The target was a Bacillota protein of the ribosomal L7Ae/L30e/S12e/Gadd45 family. Its site comprised a β-strand, the loop leading into it and the helices on either side.

Target sequence: MTQKAYDMLGLAQRAGKLISGEAAVEANLHKGKGKLVILANDASARTKNKFIQLAGLTGVQHIIAGDKMRFGISLGKSPRSVLCITDEGFARRIKELFSSNL

Starting nanobody (VHH): EVQLVESGGGLVQPGGSLRLSCAASGFTFSEYQMGWFRQAPGQEREFVALITWNGGRTDYSDSAKGRFTISRDNAKNTVYLQMNSLKPEDTGVYFCAADLSVSPEREPRYWTYWGQGTQVTVSS

Backbone model:
Amino acid sequence: MTQKAYDMLGLAQRAGKLISGEAAVEANLHKGKGKLVILANDASARTKNKFIQLAGLTGVQHIIAGDKMRFGISLGKSPRSVLCITDEGFARRIKELFSSNL
Amino acid sequence: EVQLVESGGGLVQPGGSLRLSCAASGFTFSEYQMGWFRQAPGQEREFVALITWNGGRTDYSDSAKGRFTISRDNAKNTVYLQMNSLKPEDTGVYFCAADLSVSPEREPRYWTYWGQGTQVTVSS
């Protein structure tokens, strides 16, 4: 995961377009407000499977990338296993960073 | 209702070729990563190849690299696996899979939708 991607997470957080933490993300996805789920590589297999499944049931794309510590630093918070982008514009930009060769 | 329907399996001699197809319906095909996995009797399902939602990246297992090519046709909601230089160890049931992961994902347990599979047998 590039520094550009971590910077984008920080921007989304400051803009109020990012939710972090398992309980908050789960609640947000149940409300149908999620646009992209992001899971840390070092999240437990249980956590990854839970949120991939939940995102899938609600039609939300996901990314597995980065790590919990770096997510926390980017957001100004403690380590985070799961994030959710709630804005279509931020979500599209982040998806493009992970979907292209190079 | 989501459906993934594989076709193109069969019996082939070592060194031969097969082209697998997977017709998808019931979801927005262009948003999904598509992949092929295989399973031999008594073995766990293993990653073969994937192609990202927009076709911008492909990824292959070590055993598939250089021999297999994954492609997709978003107009036809279809993903393909061209398998060349087939070996007896390629024998197994080949499954088409779909997932909302934006980036390459090799772990079978993270994939949401699965086809029923098509048998590929490489034998003299």

All structures and outcomes described here were computed, and none was measured in an experiment. Residues are numbered sequentially along each chain, not by an antibody scheme. Each step altered the incumbent, the best design so far, and was compared with it. The starting design had no reliably predicted binding pose.

## Step 1: V102→L + Y110→M

Two CDR3 substitutions lengthened a valine and replaced an aromatic ring with a flexible chain. Neither old residue had assignable contacts. The pair was computed to be unfavorable. The variant also lacked a dependable pose, so contacts could not explain the loss.

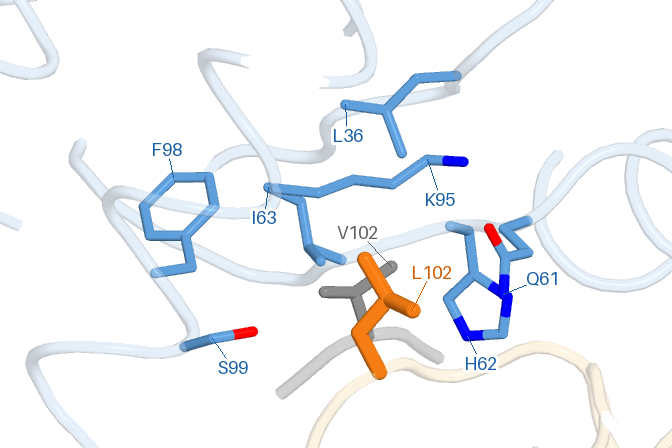
V102→L, with the old side chain gray, the new one orange, and target L36, Q61, H62, I63, K95, F98 and S99 blue. Throughout, dashed lines are the polar contacts of just the one model drawn; the description keeps to bonds found in a majority of the models.

## Step 2: E31→K

This substitution reversed a charge in CDR1, where the glutamate's contacts were unknown. It brought a large predicted gain and was carried forward. The nanobody now had a defined pose, with K31 hydrogen-bonding to the backbone of target G59. It also lay against target Q61 and bonded to it through its own backbone. Lysine can donate a hydrogen bond to a carbonyl, whereas charged glutamate cannot, which probably mattered here.

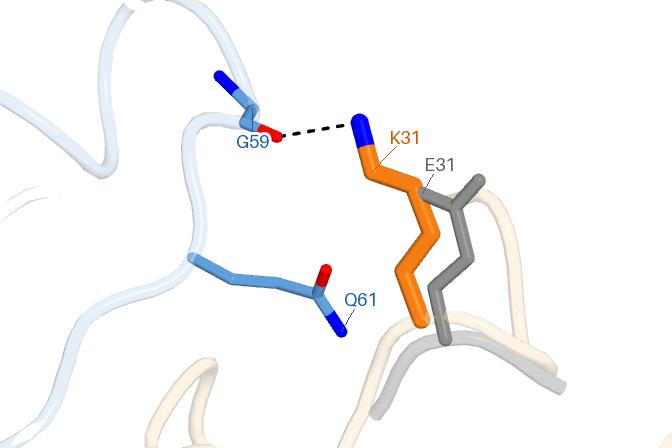
E31→K beside target G59 and Q61.

## Step 3: D99→N + L100→R

In CDR3, D99 had grazed target H62, while L100 had rested on target G59 and Q61 and shared a backbone hydrogen bond with H62. The variant was predicted to bind worse.

R100 kept the leucine's contacts and added hydrogen bonds to the target backbone at G59 and V60, and binder G56 gained one to target N101. However, binder N99 made no lasting contact, and K31 lost its G59 bond and Q61 packing. Arginine may have competed with K31 for the same loop, although neither substitution was tested alone.

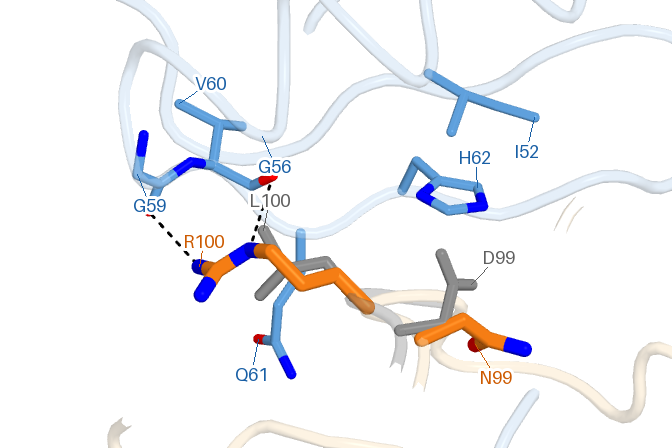
D99→N + L100→R with target I52, G56 and G59 through H62.

## Step 4: W53→H + Y110→L

W53 in CDR2 had lain against target K95 and S99, hydrogen-bonding to the latter, and Y110 had covered target K48 and I52. The modelled interface deteriorated sharply, leaving no trustworthy pose. Smaller side chains may have covered the two helices too poorly, but either substitution could have been responsible.

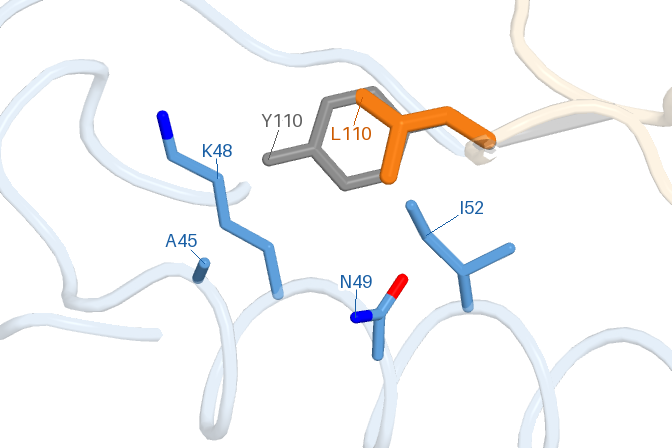
Y110→L, overlaid on the incumbent's pose, with target A45, K48, N49 and I52.

## Step 5: V102→E

Binder V102 had nestled among target Q61, I63 and K95, its backbone hydrogen-bonded to that of H62. Glutamate alone caused a large predicted loss, and the nanobody could no longer be placed reliably. Partly burying a charge beside I63 probably cost more than any attraction to K95 returned.

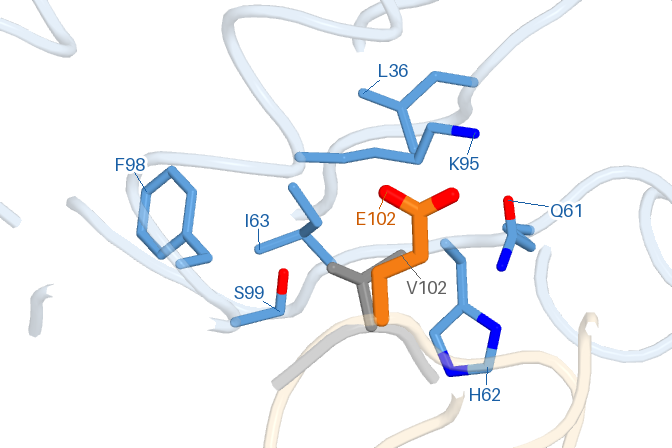
V102→E, overlaid on the incumbent's pose, near target L36, Q61, I63 and K95.

## Step 6: S103→W

S103 in CDR3 had only brushed target I63, I64 and F98. Tryptophan was expected to hurt badly, and no convincing pose emerged. Although these neighbors were hydrophobic, the space between them was probably too tight for an indole ring.

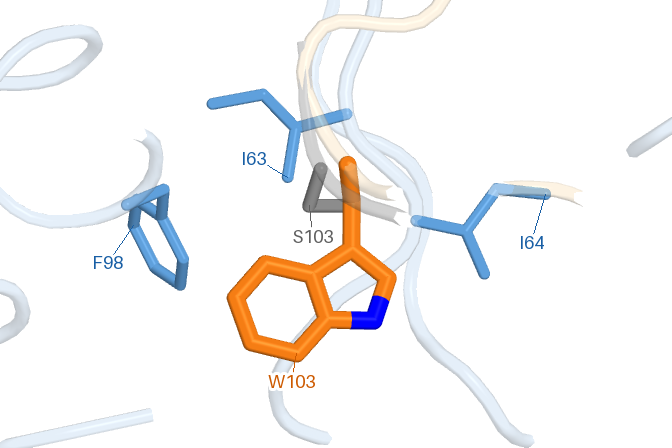
S103→W with target I63, I64 and F98.

## Step 7: S101→H + P104→V

Binder S101 had leaned on target H62, and P104 had made marginal contact with target F98. Together, the substitutions were computed to be strongly unfavorable, and the pose became uncertain. Histidine may have crowded H62, or losing proline may have loosened CDR3; this step could not separate the two.

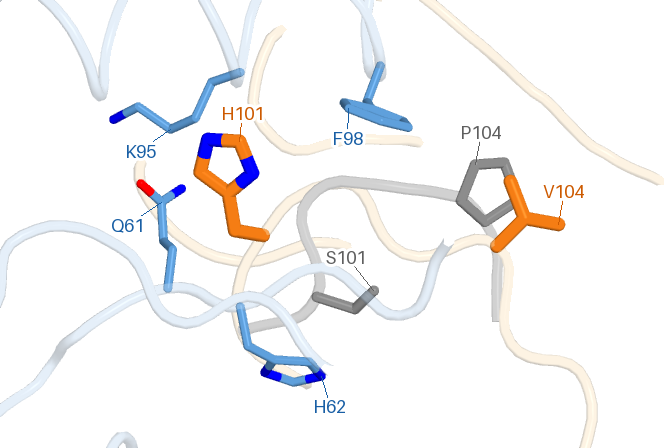
S101→H + P104→V, overlaid on the incumbent's pose, with target Q61, H62, K95 and F98.

## Step 8: L100→N + V102→E

Both old binder residues had contacted target Q61 and formed backbone hydrogen bonds with H62. With polar replacements, the nanobody was predicted to bind far worse and had no credible pose. V102→E had already done as much alone, so the effect of asparagine remained unknown.

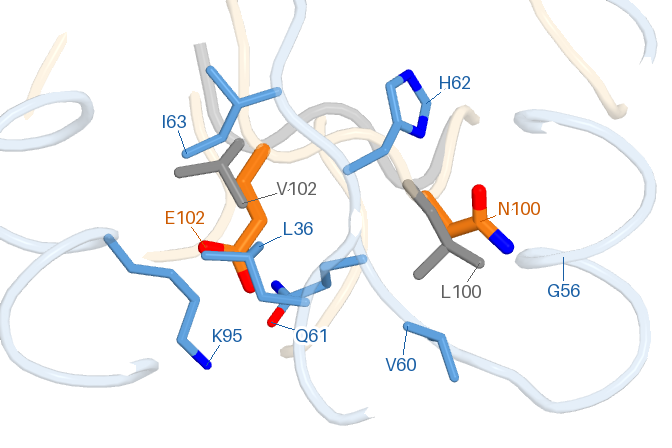
L100→N + V102→E, overlaid on the incumbent's pose, near target V60 through I63 and K95.

## Step 9: P104→I

Binder P104 had sat at the fringe of the interface, just reaching target F98. Isoleucine was computed to be about neutral, and the incumbent stayed. I104 found no consistent partner. Elsewhere, binder G56 gained a backbone hydrogen bond to target N101, while binder N54 lost its bond to target S99. Proline thus seemed dispensable, casting more suspicion on histidine in step 7, though valine was never tested alone.

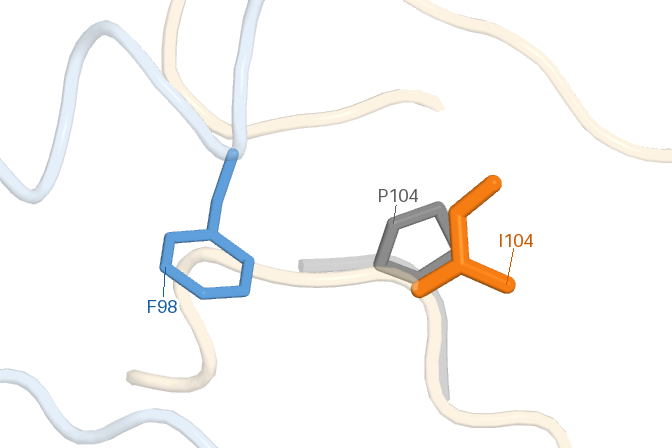
P104→I beside target F98.

## Step 10: S103→T

This substitution added a methyl group to the binder serine that had skimmed target I63, I64 and F98. The modelled interface improved, and the variant became the incumbent. T103 settled against F98 and binder L100 extended its packing to target V60, although N54 lost its hydrogen bond to target S99. Threonine probably filled a gap too small for tryptophan, and its β-branching may have favored an extended backbone.

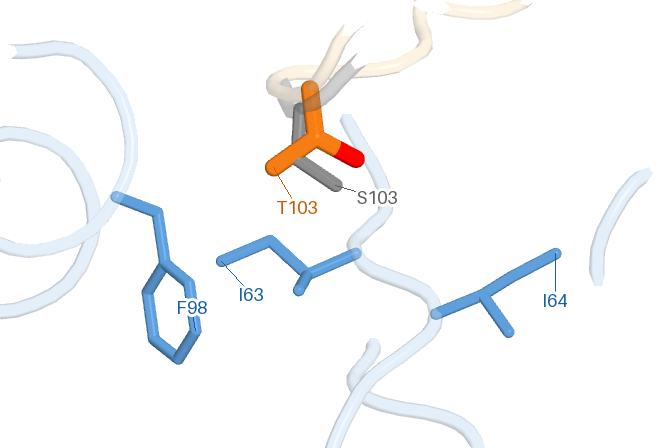
S103→T with target I63, I64 and F98.

## Step 11: L100→P

Binder L100 had spanned target G59, V60 and Q61 while pairing its backbone with H62. Proline produced a large predicted loss, with no dependable pose. It lacks an amide hydrogen and restricts backbone angles, so it likely disrupted the strand pairing as well as removing leucine's packing.

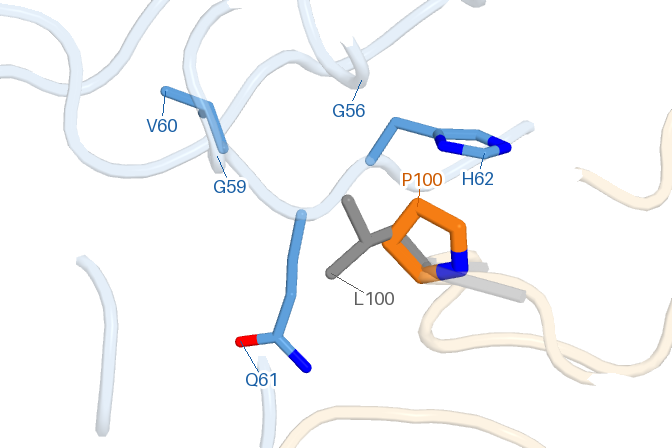
L100→P with target G56 and G59 through H62.

## Step 12: S101→R + V102→A

Binder S101 had contacted target H62, and V102 had fitted against target Q61, H62, I63 and K95. The variant was predicted to bind much worse, and its placement was unresolved. Alanine may have underfilled the valine's niche, arginine may have crowded the strand, or both.

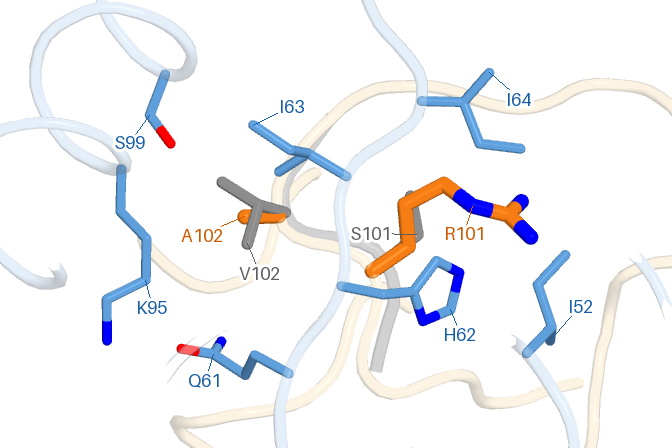
S101→R + V102→A near target I52, Q61 through I64, and K95.

## Step 13: G56→H + V102→T

Binder G56 in CDR2 had lightly touched target S99 and N101, while V102 had occupied its niche between the target strand and K95. The pair was expected to hurt severely and gave no reliable pose. Threonine resembles valine in shape, so its hydroxyl may have suited that niche poorly, but a contribution from histidine could not be excluded.

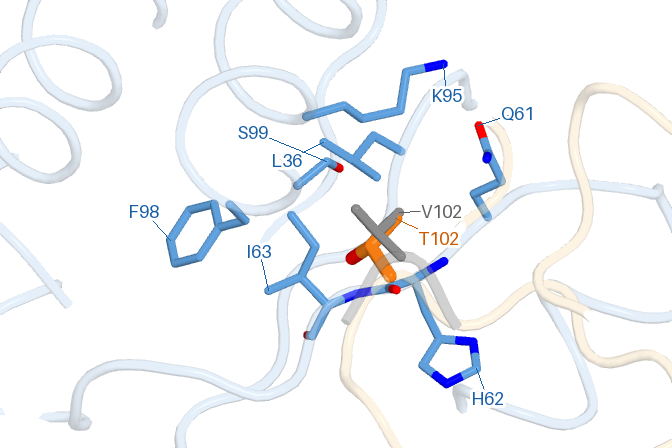
V102→T, overlaid on the incumbent's pose, near target Q61, H62, I63 and K95.

## Step 14: G56→K + D99→T

Both binder positions had made only glancing contacts, G56 with target S99 and N101, and D99 with target H62. The result was a predicted gain, and both substitutions were kept.

K56 still only grazed N101, as T99 did H62. Binder Y110 regained packing against target K48, while W53 lost its hydrogen bond to target S99. These shifts did not clearly explain the gain, and neither substitution could be credited alone.

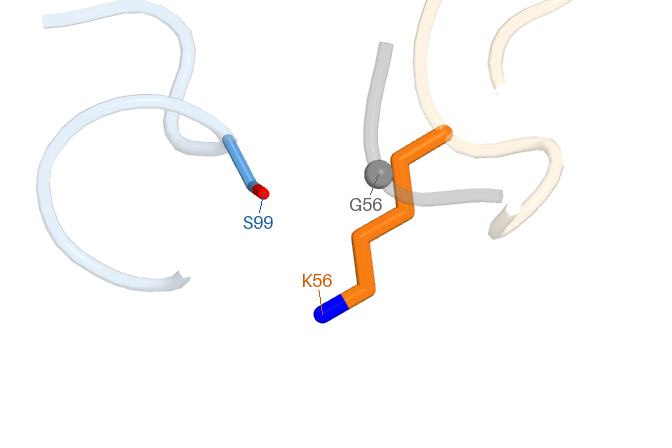
G56→K near target S99.

## Step 15: V102→G + Y110→F

Binder V102 had pressed against target Q61 through I63 and K95, and Y110 against target K48 and I52. The modelled interface deteriorated greatly, and no clear pose remained. Removing the valine side chain seemed the likelier cause, since phenylalanine preserved the ring at 110, but the lost hydroxyl might also have mattered.

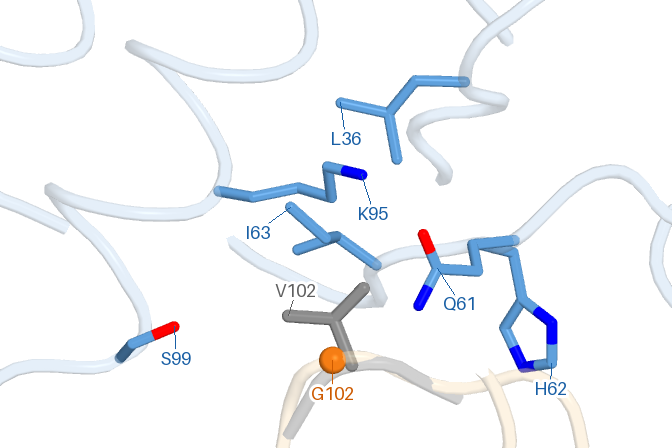
V102→G, overlaid on the incumbent's pose, near target L36, Q61, H62, I63 and K95.

## Step 16: Y32→S + T112→L

Neither Y32 in CDR1 nor T112 in CDR3 had maintained contact with the target. The pair was computed to be favorable and entered the incumbent. L112 now lay against target I52 and Q53, and Y110 reached target N49, while binder R57 lost its packing against target N101. S32 made no persistent contact. Leucine's added coverage of the helix was a plausible cause, though it was not isolated.

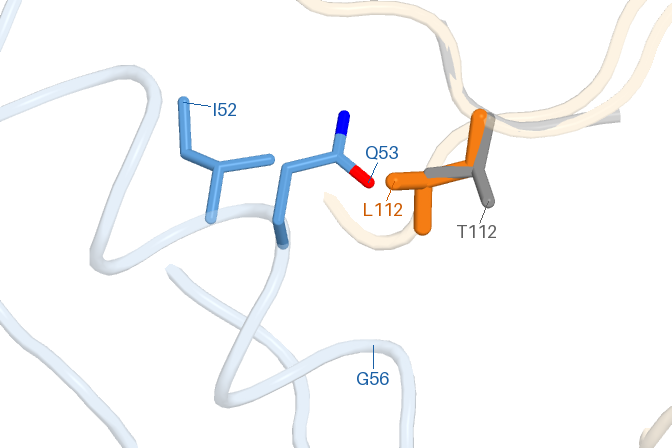
T112→L with target I52, Q53 and G56.

## The overall best design

Final sequence: EVQLVESGGGLVQPGGSLRLSCAASGFTFSKSQMGWFRQAPGQEREFVALITWNGKRTDYSDSAKGRFTISRDNAKNTVYLQMNSLKPEDTGVYFCAATLSVTPEREPRYWLYWGQGTQVTVSS

This design carried E31→K + Y32→S + G56→K + D99→T + S103→T + T112→L. It was predicted to bind far better than the start, with a confidently modelled interface.

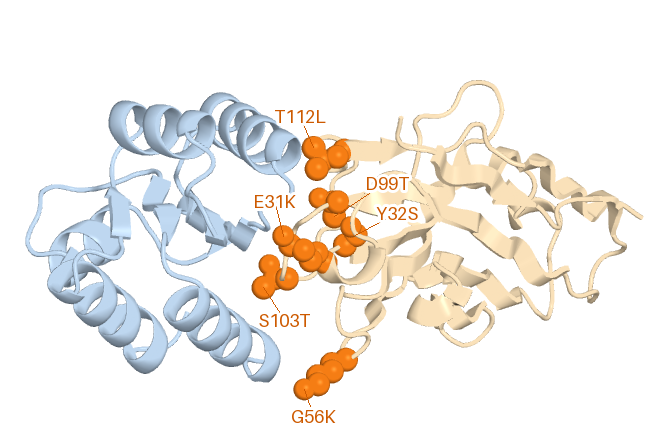
The final complex, with the target pale blue, the binder pale orange and side chains that differ from the start as orange spheres.

## What the target asked of a binder

The predictions favored a CDR3 running along the target strand, with binder L100 and V102 both hydrogen-bonded to the backbone of target H62. They preferred leucine at 100, a small serine at 101, valine at 102 and threonine at 103, the last just large enough to meet target F98.

Around that core, they favored lysine at binder position 31 to engage target G59 and Q61, and aromatic Y110 with aliphatic L112 to cover the target helix from K48 to Q53. On the other helix, target S99 was hydrogen-bonded to binder N54 in the final model, although that bond came and went across the series.

The predictions argued against proline at binder position 100, negative charge at 102 and great bulk at 103. Every variant that replaced L100, S101 or V102 was a predicted loss, as was shrinking W53 and Y110 together, though much of that evidence came from paired substitutions. Overall, they favored preserving the strand pairing and its close-fitting side chains while adding modest packing at its edges.